Scientist: The target is a DUF4878 domain-containing protein from Bacillales, possibly just one domain of it, and the binder is a nanobody.

Target: MKRLVTVLLGTIWLAGCGSSGPAVEELDRVPREVEEAIETEHSLQMIDNGTASYLVFRTYLSVKPEFETRGSTLIIDLKEAPPKSDQIKTHVYKVETDWKLDTIETRINGEPAPFAVITSI

Starting nanobody: QVQLQESGGGLVQAGGSLRLSCAASRSISSLSAMNWYRQPPGMQRELVATILNGGETDYADSVKGRFTISRDRARNTVYLQMNSLKPEDTGVYYCNAFSNYWGVTRNEFYWGQGTQVTVSS

Predicted structure:
Amino acid sequence: MKRLVTVLLGTIWLAGCGSSGPAVEELDRVPREVEEAIETEHSLQMIDNGTASYLVFRTYLSVKPEFETRGSTLIIDLKEAPPKSDQIKTHVYKVETDWKLDTIETRINGEPAPFAVITSI
Amino acid sequence: QVQLQESGGGLVQAGGSLRLSCAASRSISSLSAMNWYRQPPGMQRELVATILNGGETDYADSVKGRFTISRDRARNTVYLQMNSLKPEDTGVYYCNAFSNYWGVTRNEFYWGQGTQVTVSS
């Protein structure tokens, strides 16, 4: 039985005219306004600045994200791997939005996971 | 809250074996990882072995080939089989559980009280 998170959590409506799918990129440098909006008590947060959505995942484990587009839903599966340190690290994924994408669904190790918070900036 | 209880420590001669157990008071099926740490006398605590929810394992270089982490989900128990023990393996061994989603999307660590392992030469 598949678990889908997008029905129970917030959705991000996307509008655009392009034919390309969404681009997802892990950022080495996080924009200051995004960084300031990160709430460190949460493991999973979405920050939206009107032009992009930033998925913030904080974990002790290493992360190997997997991405799949299914219709107008982007599925981001945050696959965790053994840790390289004993520190919680912040991973920020920029999702560029377009008209084809209605919903971002997140999973942690295949299990649907709700955002603790969705922040508009 | 989850309680973690270690057992199986003791005094053993170099070259000997011990099996540590860590019993959890709740199901471990949804935890992100279970870990063994150790704290040698006068040193900082260090990661020894990890088992992820999906079964992937990893080990510190100093114990590879000698130690094996395993689990029994039905008994909510994680094990550390320690073979070919050396005096350098002496220390307090701690069970640790990590989750980034257990009812809430938040990073949580749970620690046991530790069990002493002493390897005599």

What is the site like?

Colleague: It spans strands and loops. The nanobody's CDR2 loop rests against target Pro82 and Pro83, while CDR3 reaches from target Tyr60 and Leu61 across to Ser43. Numbering is sequential along each chain, not by an antibody scheme. All structures and binding outcomes here are computed predictions, with no measurement behind them.

Scientist: What do R106K and N107L in CDR3 do?

Colleague: They are expected to reduce affinity. Binder Arg106 hydrogen-bonds through its backbone to target Ser43, and binder Asn107 to the backbone of target Arg58. Leucine's side chain cannot make the latter bond, but the mutant has no reliable pose to confirm a cause.

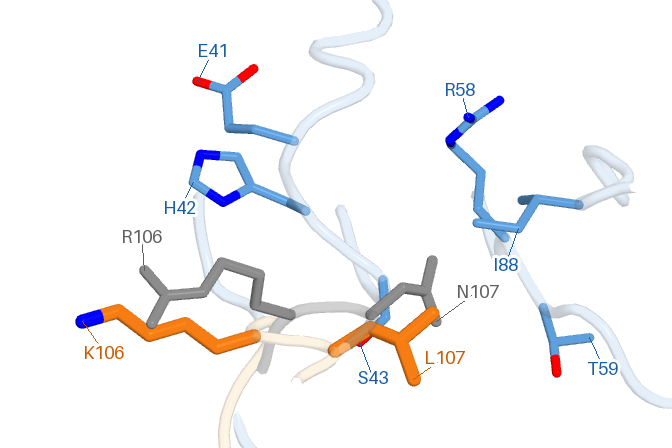
R106K and N107L overlaid on the earlier pose near target Ser43, Arg58 and Ile88, with old side chains gray, new ones orange and target residues blue. Throughout, dashed lines are the polar contacts of just the one model drawn; a bond that most other predictions lack is treated as absent in the text.

Scientist: And D58E in CDR2 with N107Q?

Colleague: This pair is also expected to reduce affinity. Binder Asp58 lies against target Pro82, and binder Asn107 against target Ser43 and Ile88. Both replacements keep the chemistry but add length, which may fit poorly, though the new pose is uncertain.

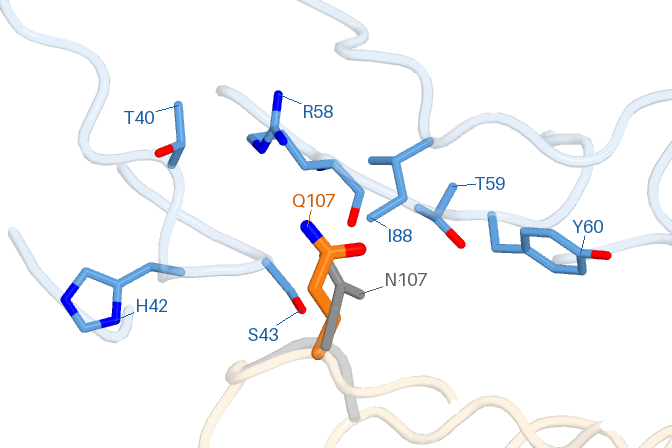
N107Q near target Ser43, Arg58 and Ile88.

Scientist: What about E56F in CDR2 and Y101L in CDR3?

Colleague: Reduced affinity is expected. Binder Glu56, against target Pro82, loses its charge, and binder Tyr101, against target Pro114, loses its ring and hydroxyl. The new contacts cannot be assigned.

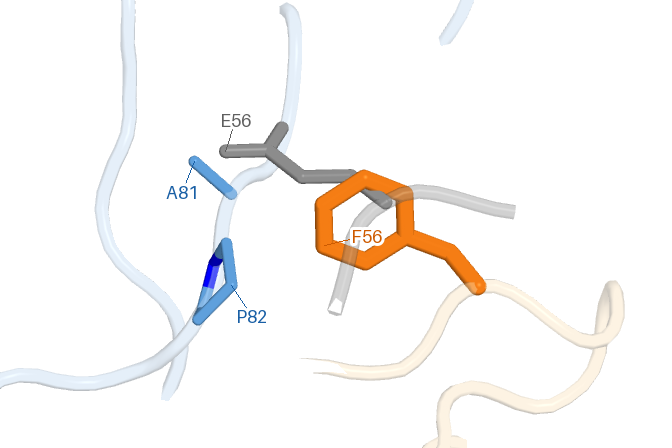
E56F beside target Ala81 and Pro82.

Scientist: How do V104G and R106V in CDR3 fare?

Colleague: They are expected to enhance affinity, and this mutant becomes the running best. Binder Val104 has no stable contact, whereas glycine grazes target His42 and Ala116. Binder position 106 trades its backbone bond to target Ser43 for packing against Glu41. Smaller side chains may let the loop settle differently.

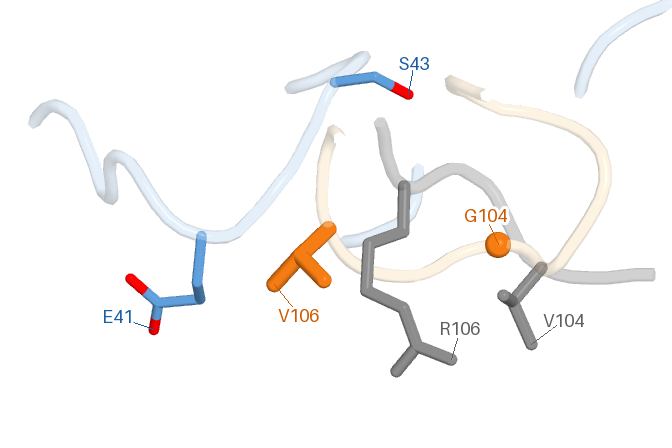
V104G and R106V with target Glu41 and Ser43.

Scientist: From there, F98M and T105K in CDR3?

Colleague: They are expected to reduce affinity sharply. Binder Phe98 sits against target Thr59, Tyr60 and Leu61, while binder Thr105 now only brushes target Glu41 and Ser43. Flexible methionine may replace a flat ring poorly, but no dependable pose emerges.

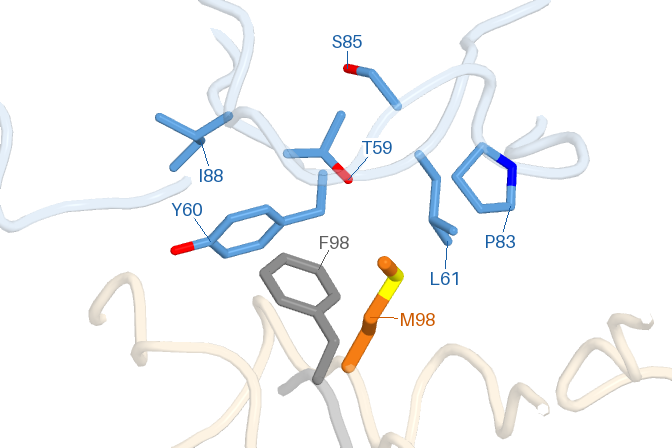
F98M beside target Thr59, Tyr60 and Leu61.

Scientist: What of Y101H with G104D?

Colleague: Expected affinity is about unchanged, so the running best stays. Histidine rests against target Ile108 as tyrosine now does, and aspartate, like glycine, just skims target His42 and Ala116.

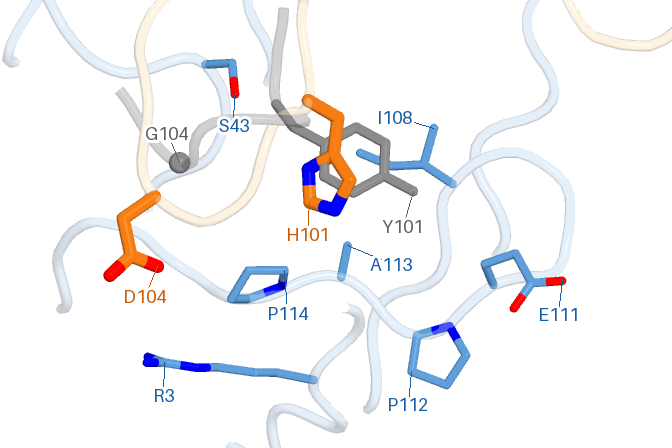
Y101H and G104D near target Ser43, Ile108 and Pro114.

Scientist: And T105I with N107L?

Colleague: These are expected to reduce affinity. Binder Thr105 makes little contact, but leucine again removes the amide that bonds to target Arg58's backbone, while keeping similar bulk. The mutant's placement is unresolved.

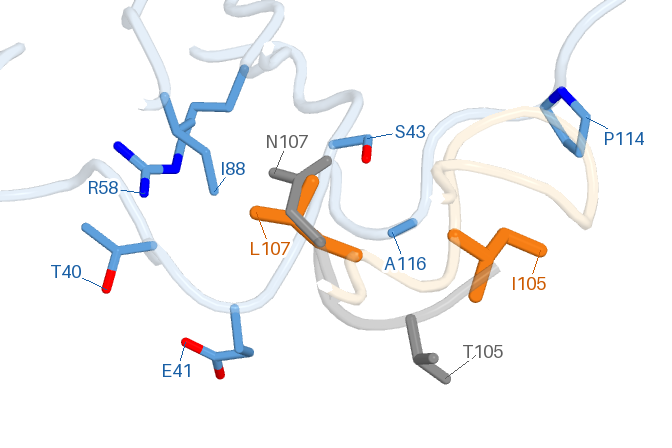
T105I and N107L near target Glu41, Ser43 and Arg58.

Scientist: What comes of D58Y and T105L?

Colleague: A large reduction in affinity is expected. A bulky ring replaces the small aspartate against target Pro82, and leucine replaces a lightly engaged threonine. Crowding is possible, though there is no trustworthy pose to show it.

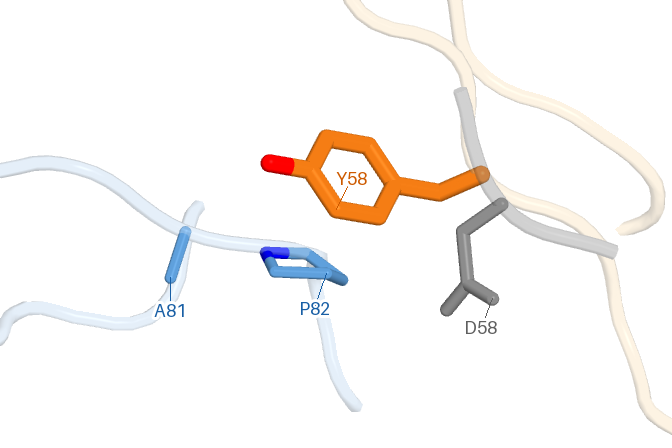
D58Y beside target Ala81 and Pro82.

Scientist: How about F98Y with T105R?

Colleague: This mutant is expected to enhance affinity and becomes the running best. Binder Tyr98 keeps a ring against target Tyr60 and Leu61 and adds hydrogen bonds to target Thr59 and the Tyr60 backbone. Binder Arg105, like threonine, makes only glancing contact. The added hydroxyl is a plausible reason, but neither replacement appears alone.

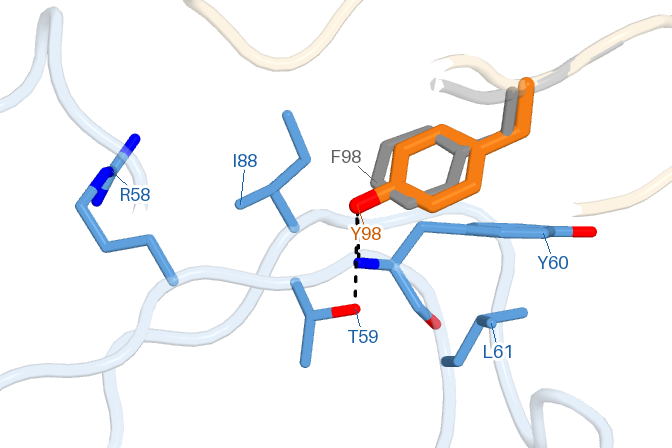
F98Y with target Thr59, Tyr60 and Leu61.

Scientist: And Y98R with N100D, also in CDR3?

Colleague: They are expected to reduce affinity greatly. The ring against target Tyr60 disappears. Binder Asn100 hydrogen-bonds to target Ser43 and the Arg58 backbone, and aspartate lacks its donor group. Either loss could matter, as the new pose is unreliable.

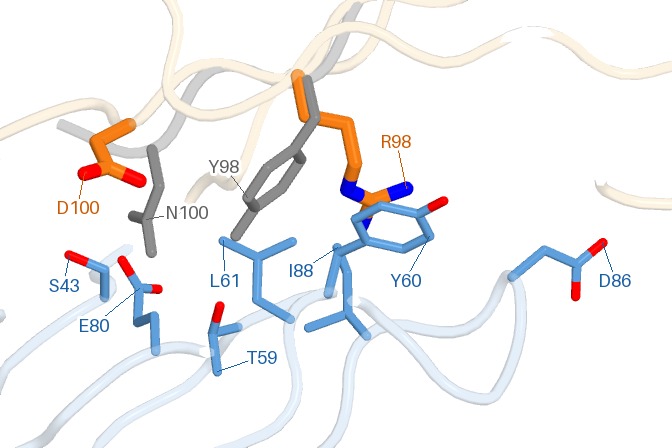
Y98R and N100D overlaid on the earlier pose near target Ser43, Tyr60 and Glu80.

Scientist: What do E56D and D58T do?

Colleague: Affinity is expected to fall steeply. Both original CDR2 residues lean on target Pro82. Shortening one and branching the other may spoil that fit, although the mutant cannot be placed with confidence.

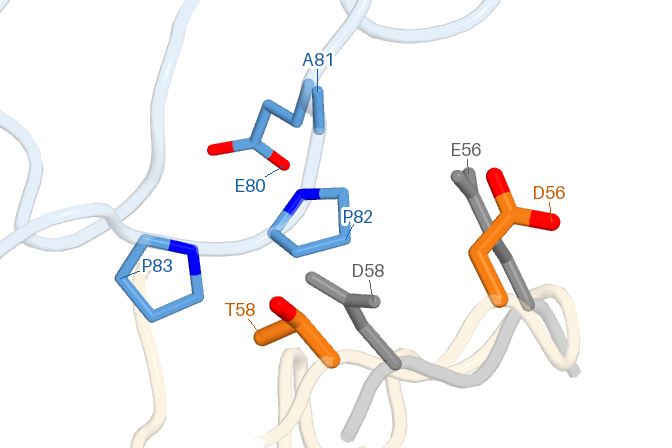
E56D and D58T near target Pro82 and Pro83.

Scientist: What about L31F and N35I in CDR1?

Colleague: They are expected to enhance affinity, and both carry forward. Binder position 31 has no stable contact before or after. Binder Ile35 gives up asparagine's hydrogen bond to target Tyr60 but still packs there, and binder Val106 gains contact with target His42 and Ser43. A nonpolar neighbour may suit the tyrosine ring, but the contacts explain this only partly.

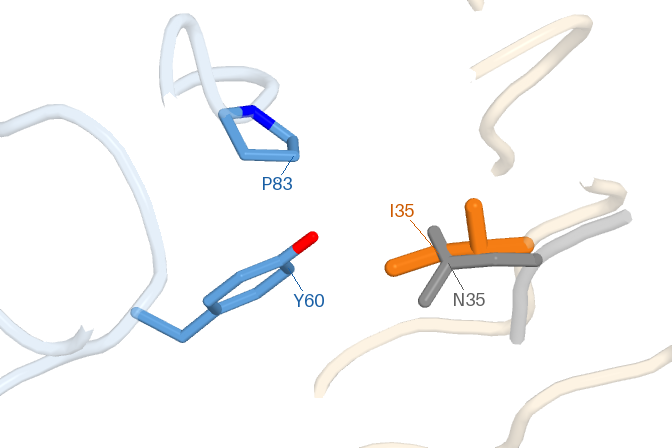
N35I with target Tyr60 and Pro83.

Scientist: And S32I in CDR1 with F109Q in CDR3?

Colleague: These are expected to reduce affinity substantially. Binder Ile32 packs against target Leu61, which serine hardly reaches. However, binder Phe109 covers target Tyr60 and Ile88, and glutamine keeps only Tyr60. Losing that hydrophobic cover may be the cost.

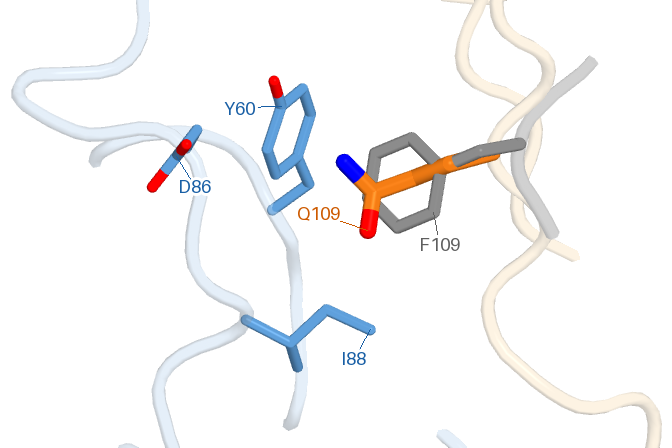
F109Q near target Tyr60, Asp86 and Ile88.

Scientist: What about S32I and F109Q together with N107A?

Colleague: The trio is expected to enhance affinity and becomes the running best. Alanine gives up asparagine's contacts with target Arg58 and Ile88, merely grazing Tyr60, and the pose shifts. Binder Ile32 again meets target Leu61, while binder Gln109 and Tyr37 now hydrogen-bond to target Asp86's backbone. Only N107A separates this mutant from the previous one, so it makes the difference in this setting. Its small size may allow a repositioning that leucine and glutamine do not.

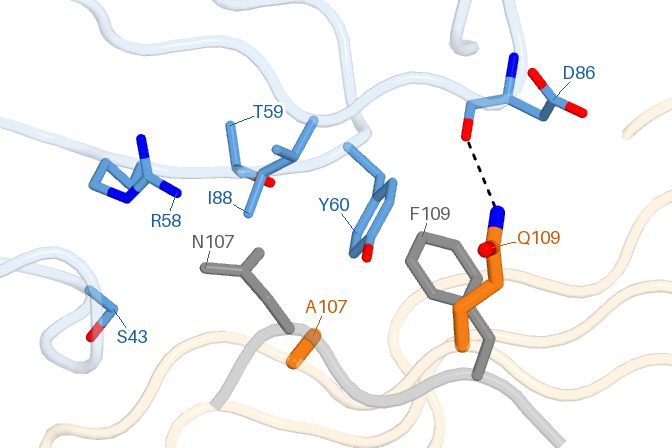
N107A and F109Q near target Arg58, Tyr60 and Asp86.

Scientist: How do E56D and Y98G fare?

Colleague: Reduced affinity is expected. The shorter aspartate loses steady contact with target Pro82. Glycine makes a backbone hydrogen bond to target Tyr60 but has no ring to lay against it, so lost packing is a likely cause.

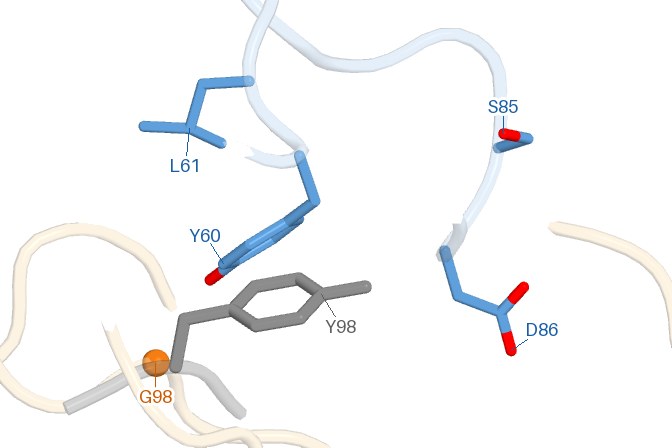
Y98G near target Tyr60 and Leu61.

Scientist: And Y98I with Y101F?

Colleague: They are expected to reduce affinity. Isoleucine still contacts target Tyr60. In the running best, binder Tyr101 nestles among target Ser43, Phe57 and Ile108 and hydrogen-bonds to Thr59 and Glu80. Phenylalanine holds none of these contacts, suggesting that the hydroxyl anchors the ring in this pose.

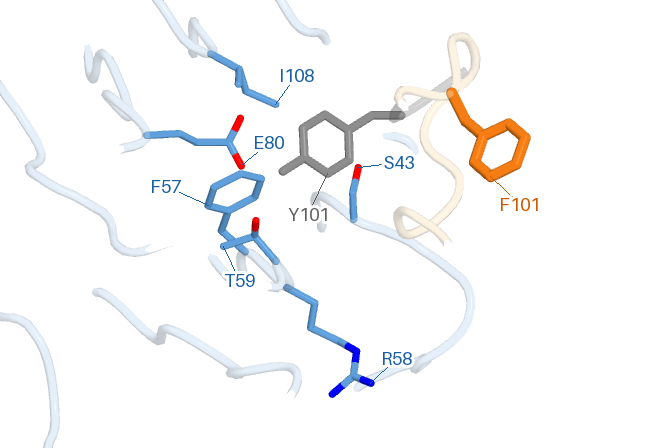
Y101F with target Phe57, Thr59, Glu80 and Ile108.

Scientist: What of Y98H and G104W?

Colleague: This pair is expected to reduce affinity severely. Histidine stays against target Tyr60. Binder Gly104 bonds through its backbone to target His42 and Ser43, while tryptophan keeps one Ser43 bond and reaches target Pro114 and Ala116. Both bonds to target Asp86's backbone vanish, so the added bulk may displace the wider interface.

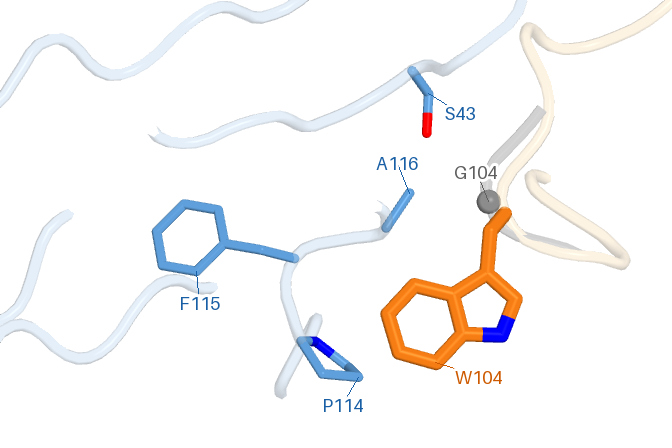
G104W near target Ser43, Pro114 and Ala116.

Scientist: Which design is best overall?

Colleague: The one carrying L31F, S32I, N35I, F98Y, V104G, T105R, R106V, N107A and F109Q. Together they are expected to enhance affinity greatly over the start, and the predicted interface is confident.

Final nanobody: QVQLQESGGGLVQAGGSLRLSCAASRSISSFIAMIWYRQPPGMQRELVATILNGGETDYADSVKGRFTISRDRARNTVYLQMNSLKPEDTGVYYCNAYSNYWGGRVAEQYWGQGTQVTVSS

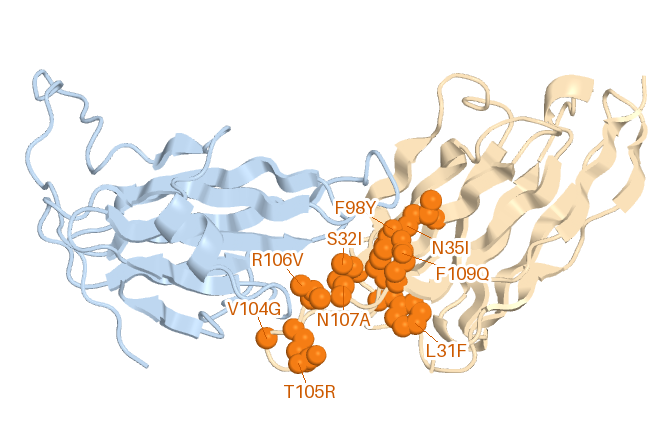
The final complex, with the target pale blue, the binder pale orange and side chains that differ from the start as orange spheres.

Scientist: So what does this target want from a binder?

Colleague: The predictions favor tyrosine at binder position 98 against target Tyr60, and another at 101 bonding to target Thr59 and Glu80. Binder Gly104 and Val106 supply backbone bonds along target Glu41 to Ser43. Binder Ile32 on target Leu61 and binder Gln109 at target Asp86 are favored when accompanied by a small alanine at binder 107. Target Pro82 and Pro83 are covered by binder Ile35, Leu47, Thr50, Leu52, Glu56 and Asp58, while framework Arg45 forms a salt bridge with target Asp86.

The predictions disfavor replacing either tyrosine in the final pose, reshaping binder 56 and 58, or placing tryptophan at 104 or leucine or glutamine at 107. Because the replacements come in groups, most of these single-position preferences remain inferences.